# Minibinder variants against an MsnO8 family oxidoreductase

The target is an MsnO8 family LLM class oxidoreductase from Actinomycetes.

Target sequence: MRISLLDRSRTRAGRDEQAALADSVERAVAAEQLGYHRFWVAEHHTVPGIASGAPAVLLAAIGQRTERIRLGSGGVMLPNHRPLVVAEQFLMLEALTPGRIDLGLGRSLGFTAPVREALGRTEASTEDFAAEVGQVRDLLEGTAPLTARPVATEPPPMHLLATGAGLGIAARL

Starting binder sequence: SDHVEVTKHKDGTVTVTFRGESFTFNPRSVKDLEKMLQWFKERGVEAGVILGKKGSVFLRIVEDPYLDDIVVDLVQ

The predicted pose of the binder on its target:
Amino acid sequence: MRISLLDRSRTRAGRDEQAALADSVERAVAAEQLGYHRFWVAEHHTVPGIASGAPAVLLAAIGQRTERIRLGSGGVMLPNHRPLVVAEQFLMLEALTPGRIDLGLGRSLGFTAPVREALGRTEASTEDFAAEVGQVRDLLEGTAPLTARPVATEPPPMHLLATGAGLGIAARL
Amino acid sequence: SDHVEVTKHKDGTVTVTFRGESFTFNPRSVKDLEKMLQWFKERGVEAGVILGKKGSVFLRIVEDPYLDDIVVDLVQ
């Protein structure tokens, strides 16, 4: 049975948020040595004690410190981003860390109205999410009108995070 | 114990066990996945599902809010 970790870059007792990021990198190195199959990182914004605002940035750091473990987002909260930029970030990760990158996508918005305003997204309908997932897929696979770069021979596999009402939609995609 | 146990069966069903209670479901059925998530919610366990484009299914479990979440492959 394959077991994987999803890391939130949360502060642990006696350590600050900057240390929490360094600890995430070292935890991924340790997880690889312990035989975990995947190490995924979360996305949160402006939450005290959680230093995980940019999954792709953290994954790039981990990729340079590990050799075999699969790395990914659990997940990029797609409404907070532009599909092209997400595709570019994960194509770059694939190029830097070949054959080891998973793109996990979620639908969550910022936790508060000020955060949602700062991220430029206050609503994320089911239909909007489905359309944006399709845009990311097409950009990764090279079937979109624009060519996202660097072009990948095998793009990162996509995964959708779902709870409750979103499960039926994620399953159809 | 506050640990979630996951057992895969030969017929493709999965059993989750928490604090001596069990729930068996088909991980390829969206309806069963919804029932499984509700079963965890009723027991105070935060859980989610991750779906891959090639039909893979993962269970995400928050056993301790101060530790990493555990992700278990249900269908590969």

All structures and binding effects described here come from computation, not measurement.

## 1. V30L and R60L

Modeling suggests that the binder loses affinity with V30L and R60L. In the starting design, V30 in helix 1 rests against target L167, and R60 in strand 5 lies against target L6. The mutant cannot be placed reliably on the target, so its contacts offer no explanation, and the two replacements cannot be judged separately. The starting design remains the current lead.

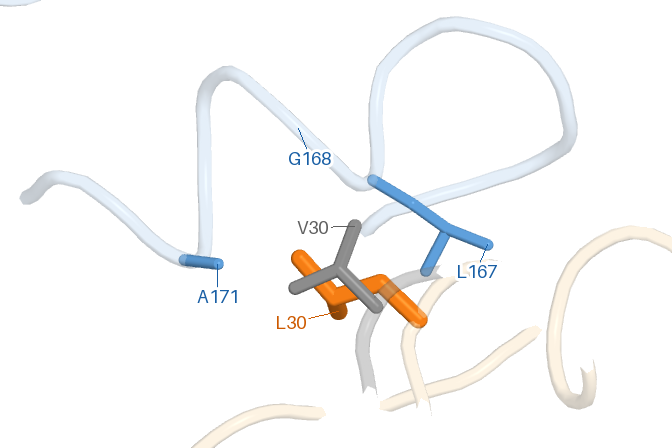
V30L beside target L167, G168 and A171, with the old side chain in gray, the new one in orange and target residues in blue. Only one of the repeated predictions is pictured each time, with dashes for its possible hydrogen bonds; the text goes by what most predictions agree on, which may be fewer bonds.

## 2. L51K and F58Y

The prediction for L51K with F58Y is a large loss of binding. Binder L51, in strand 4, pairs its backbone with target L160 and sets its side chain among target L167, A170 and A171. Binder F58, in strand 5, meets target R38 and H159. The mutant has no dependable bound structure. Putting a charged lysine into a nonpolar patch is a plausible cause, although the added tyrosine hydroxyl may also contribute. Neither replacement is kept.

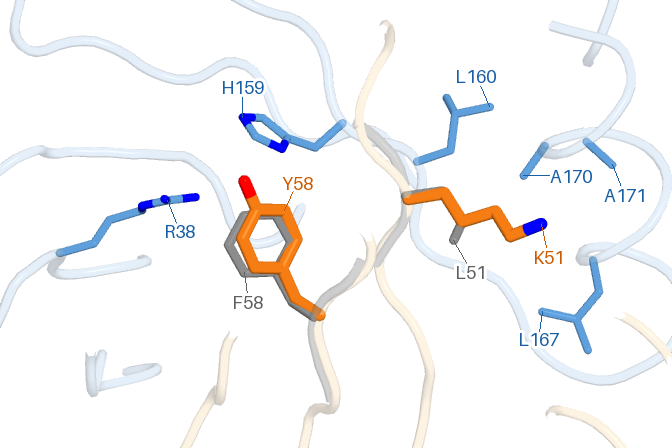
L51K and F58Y with target R38, H159, L160, L167, A170 and A171.

## 3. L37M

L37M is predicted to be detrimental to binding relative to the current lead. Binder L37 sits in helix 1 and touches T163 in a target loop. Methionine is also nonpolar, but longer and more flexible. The model does not settle on a binding arrangement for this mutant, which leaves the loss unexplained. Leucine stays.

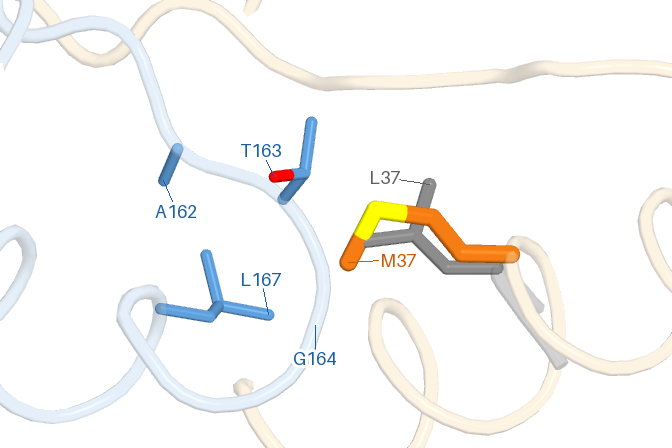
L37M near target A162, T163, G164 and L167.

## 4. D68P

In the model, D68P seems to help binding greatly. Binder D68, in the loop before strand 6, forms salt bridges with target R12 and R27, but it also presses against target L5 and the like-charged D7. Proline gives up the salt bridges and fits against target L5, D7 and R27. Relief of the repulsion, perhaps together with a stiffer loop, apparently outweighs the lost ion pairs. This mutant becomes the current lead.

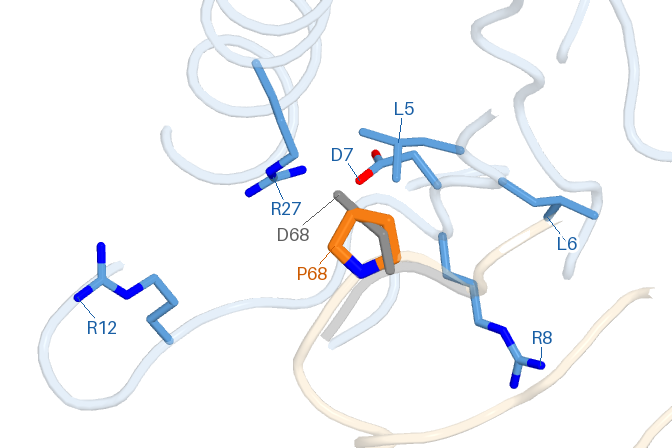
D68P among target L5, D7, R8, R12 and R27.

## 5. K53L

Computationally, the binder carrying K53L binds more favorably than the current lead. Binder K53, in the loop after strand 4, makes a salt bridge with target E141 and a backbone hydrogen bond with target M158. Leucine preserves the backbone bond and nestles against target M158 and L160, which suggests that nonpolar contact is worth more here than the charge pair.

Elsewhere, binder D73 gains a salt bridge with target R2 and binder Q76 settles against the same arginine, while binder K8 and E34 leave target M1 and L167, respectively. K53L joins D68P in the current lead.

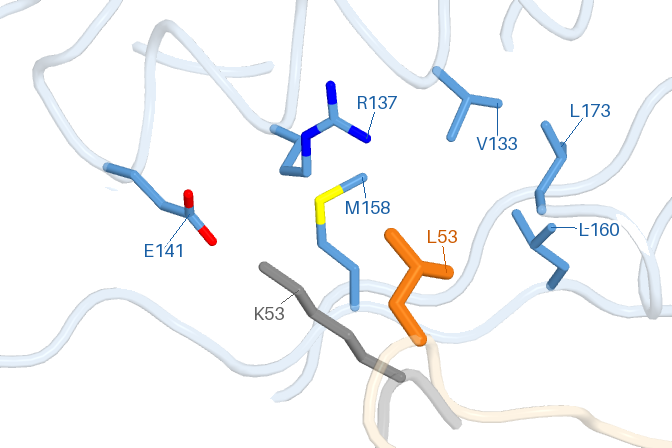
K53L with target R137, E141, M158 and L160.

## 6. L33F and R60V

Adding L33F and R60V is expected to make binding much weaker. Binder L33, in helix 1, leans on target L167, whereas the bulkier phenylalanine finds no lasting contact. In strand 5, the short valine only grazes target L6, which the long arginine reaches despite lying near the like-charged target R8. Binder Q76 also slips off target R2. Either replacement could be responsible, since both give up contact with a target leucine, and both are dropped.

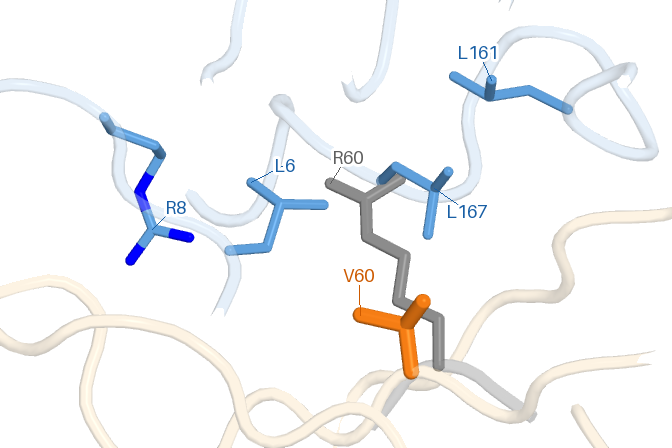
R60V with target L6, R8, L161 and L167.

## 7. Q76N

Modeling suggests that the binder retains its affinity with Q76N. Q76, the binder's C-terminal residue, lies along target R2 and hydrogen bonds to it. Asparagine has the same amide on a shorter side chain and hardly reaches the arginine. The terminal contact therefore seems to contribute little, as is common at a mobile chain end. The current lead keeps Q76.

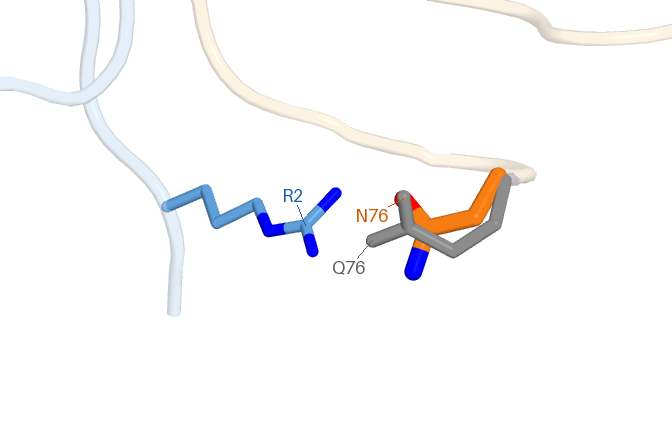
Q76N beside target R2.

## 8. L53K and Q76N

The computed result for L53K with Q76N is a loss of binding. Returning lysine to this binder loop restores the salt bridge with target E141, but removes the nonpolar contacts with target M158 and L160 and the backbone bond to M158. Binder N76 has no stable partner, binder D73 lets go of target R2, and binder F58 leaves target R38. Because Q76N alone is neutral, L53K is the likelier cause, in agreement with mutant 5. The current lead is unchanged.

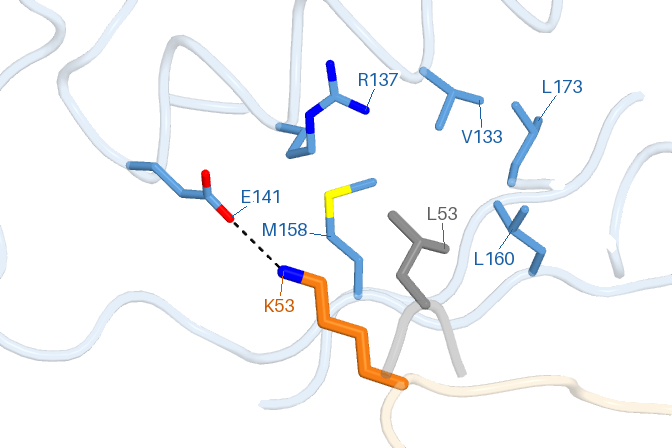
L53K with target R137, E141, M158 and L160.

## 9. L53I and V71W

L53I with V71W is predicted to be strongly detrimental to binding. Isoleucine reproduces the contacts of binder L53 with target M158 and L160. In strand 6, tryptophan keeps the backbone pairing of binder V71 with target S4, spreads onto target L5, R38 and W40, and hydrogen bonds to the L5 backbone.

Binder V72 gains contact with target I3, but binder I50, F58 and R60 lose target L161, W40 and L6, respectively. The large ring may be making its contacts at its neighbors' expense, although neither replacement is tested alone. Both are discarded.

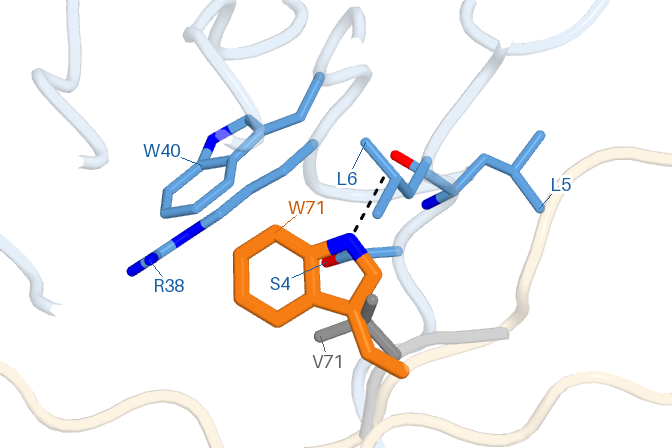
V71W with target S4, L5, L6, R38 and W40.

## 10. T7V

T7V seems binding-neutral in the model. Position 7 lies in binder strand 1, and neither threonine nor valine makes a persistent contact with the target. Exchanging a hydroxyl for a methyl keeps the branched shape that suits a strand, so the interface probably feels little difference. The replacement is not carried forward.

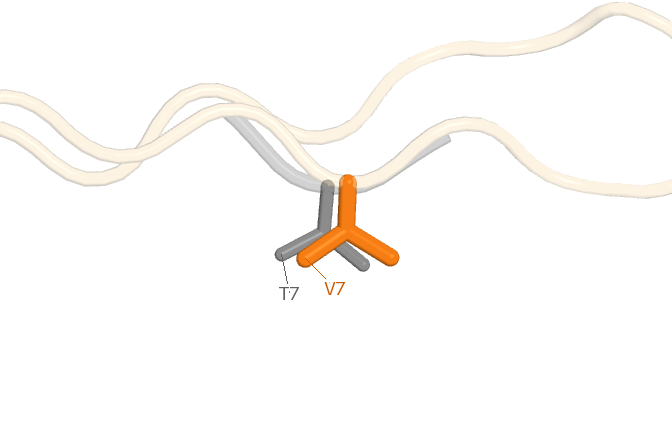
T7V on the binder, with no target residue close enough to draw.

## 11. V30L

Computationally, the binder carrying V30L binds comparably to the current lead. The longer side chain shifts this helix 1 contact from target L167 to target A171, trading one nonpolar partner for another on the same helix. This points toward R60L as the trouble in mutant 1, though only tentatively, because that mutant lacks D68P and K53L. V30 is retained.

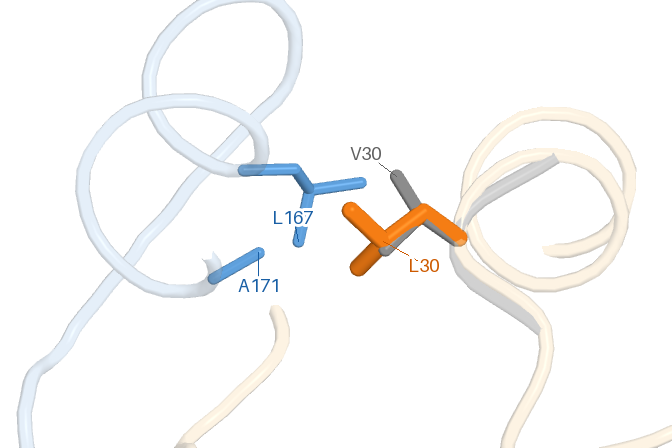
V30L next to target L167 and A171.

## 12. R60Y and D69Y

Adding R60Y and D69Y is expected to leave binding about the same. At binder position 60, tyrosine only skims target L6 and T163. At position 69, in strand 6, it keeps the backbone bond to target L6 and exchanges the salt bridge with target R8 for a hydrogen bond, while lying against both residues.

Binder K8, E34 and V72 pick up contacts, and binder D73 loses its salt bridge with target R2. Y69 may make up for the cover on L6 lost at position 60, but the effects are not separated. Neither replacement is adopted.

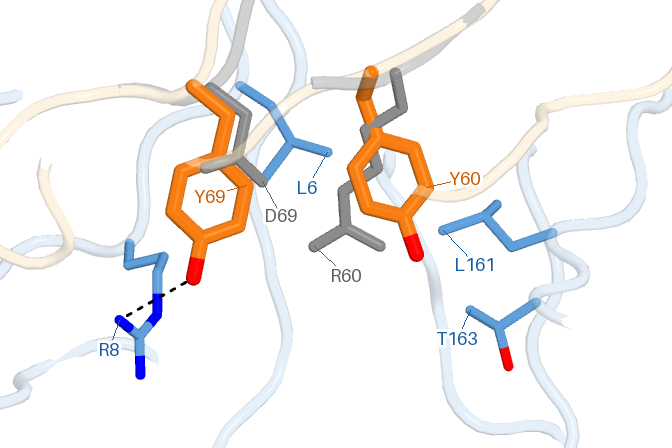
D69Y and R60Y with target L6, R8, L161 and T163.

## 13. V49F

Modeling suggests that affinity holds steady with V49F. In binder strand 4, both valine and phenylalanine form a backbone hydrogen bond with target A162 and touch target L167. The site evidently has room for a ring, but the extra bulk finds no new partner. The current lead keeps V49.

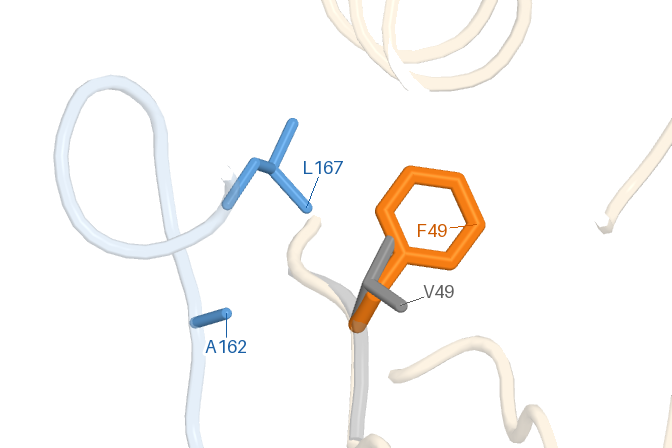
V49F beside target A162 and L167.

## 14. S1L and G52Y

The prediction for S1L with G52Y is a large loss of binding. At the binder's N-terminus, serine has no regular target contact, and leucine merely brushes target I3 and Y36. Binder G52, in strand 4, lies in light contact with target M158 and H159, while tyrosine presses on target P157 and H159. Binder F58 comes away from target R38 and W40, and binder Q76 from target R2.

G52 sits between two residues that pair with the target's backbone, so a large side chain here plausibly disturbs the fit. A role for S1L is not excluded, and neither replacement is kept.

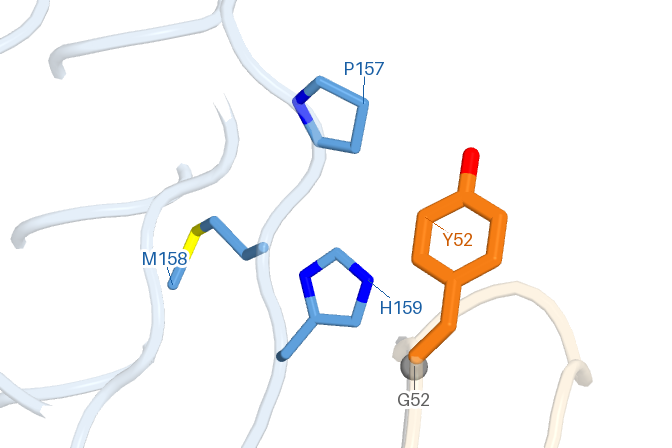
G52Y with target P157, M158 and H159.

## 15. Y66D

Y66D is predicted to be neutral for binding relative to the current lead. Binder Y66, in a loop, rests on target R10. Aspartate makes only glancing contact with target R10 and R12 and forms no salt bridge, despite its complementary charge. Binder E34 gains target L167, while the salt bridge between binder D73 and target R2 disappears. The ring appears dispensable, but the replacement brings no advantage and is left out.

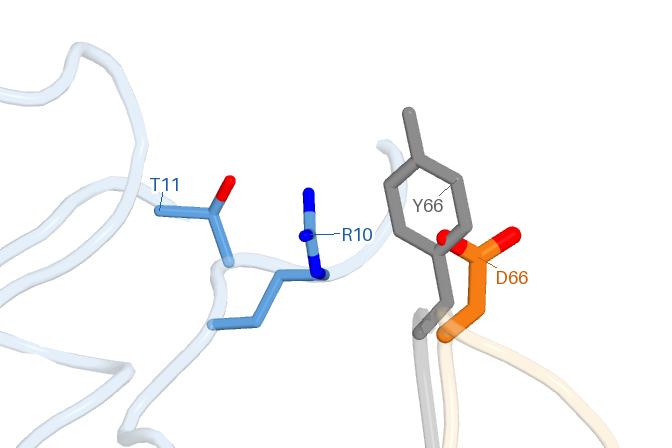
Y66D near target R10 and T11.

## 16. L51M

In the model, L51M seems to make no difference to binding. Methionine maintains the strand 4 backbone bond with target L160 and the contacts with target A170 and A171. It gives up target L167, which binder E34 now touches. Read alongside mutant 2, this suggests that the patch accepts another nonpolar side chain more readily than a charged one. L51 stays.

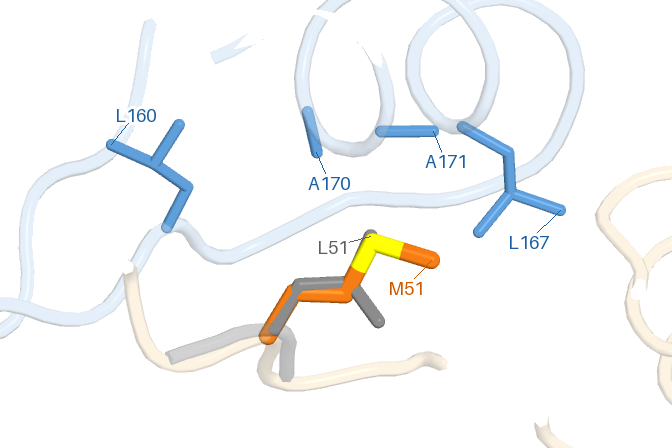
L51M with target L160, L167, A170 and A171.

## 17. L37P

Computationally, the binder carrying L37P binds about as well as the current lead. In that design, binder L37 is only loosely in touch with target T163, G164 and L167, so little may be lost when proline makes no sustained contact. Binder E34 gains target L167, and binder D73 loses its salt bridge with target R2. Proline usually strains a helix, and the contacts do not explain why it is tolerated when methionine fares worse in the starting design. L37 is retained.

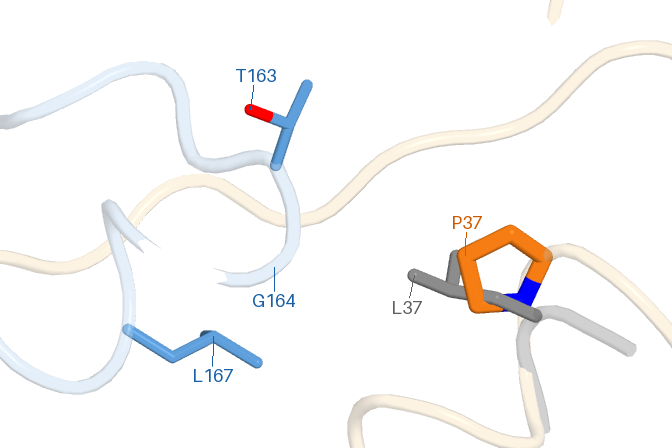
L37P near target T163, G164 and L167.

## 18. F58M and Y66A

Adding F58M and Y66A is expected to make binding tighter. In binder strand 5, methionine meets target R38, W40 and H159 just as phenylalanine does, while alanine in the loop keeps only a trace of the tyrosine's contact with target R10. Binder K8 and E34 gain target M1 and L167, respectively, and binder D73 loses its salt bridge with target R2.

The flexible methionine may fit its partners better than a rigid ring. The neutral result for Y66D is consistent with that reading, but alanine is not tested alone, so the gain belongs to the pair. Both replacements are carried forward.

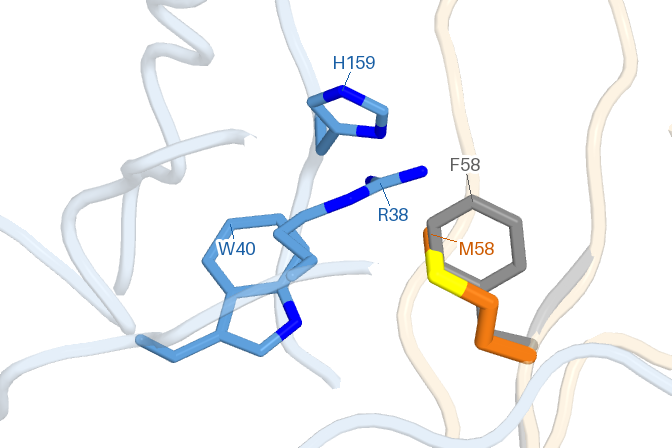
F58M with target R38, W40 and H159.

## The best design

The best design carries K53L, F58M, Y66A and D68P. It is predicted to bind far better than the starting design, and its interface is modeled with confidence.

Final binder sequence: SDHVEVTKHKDGTVTVTFRGESFTFNPRSVKDLEKMLQWFKERGVEAGVILGLKGSVMLRIVEDPALPDIVVDLVQ

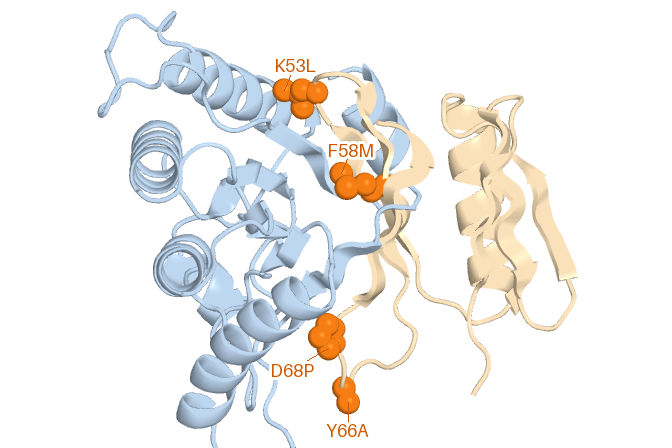
The whole final complex, with the target in pale blue, the binder in pale orange and the side chains changed by K53L, F58M, Y66A and D68P as orange spheres.

## What this target wants from a binder

The predictions favor backbone pairing along two stretches of the target. Binder V49, L51 and L53 hydrogen bond to target A162, L160 and M158, while binder D69, V71 and D73 do the same with target L6, S4 and R2.

Around this framework, they favor mostly nonpolar side chains of moderate size. The clearest preferences are proline at binder position 68, beside target D7, and leucine at 53, against target M158 and L160. Each outranks a charged residue that forms salt bridges. Leucine or methionine at binder position 51 suits the target helix around A170 and A171. Methionine at 58, tested together with alanine at 66, suits target R38, W40 and H159. Binder positions 7, 30, 49, 66 and 76 tolerate the single replacements tried, without predicted benefit.

The predictions argue against an acid at binder position 68 and lysine at 53. With less certainty, because the evidence comes from paired replacements, they also disfavor a charge at 51, large aromatic residues at 33, 52 and 71, and shortening R60 without otherwise covering target L6. A bigger side chain that adds contacts of its own can still accompany weaker predicted binding when its neighbors lose theirs.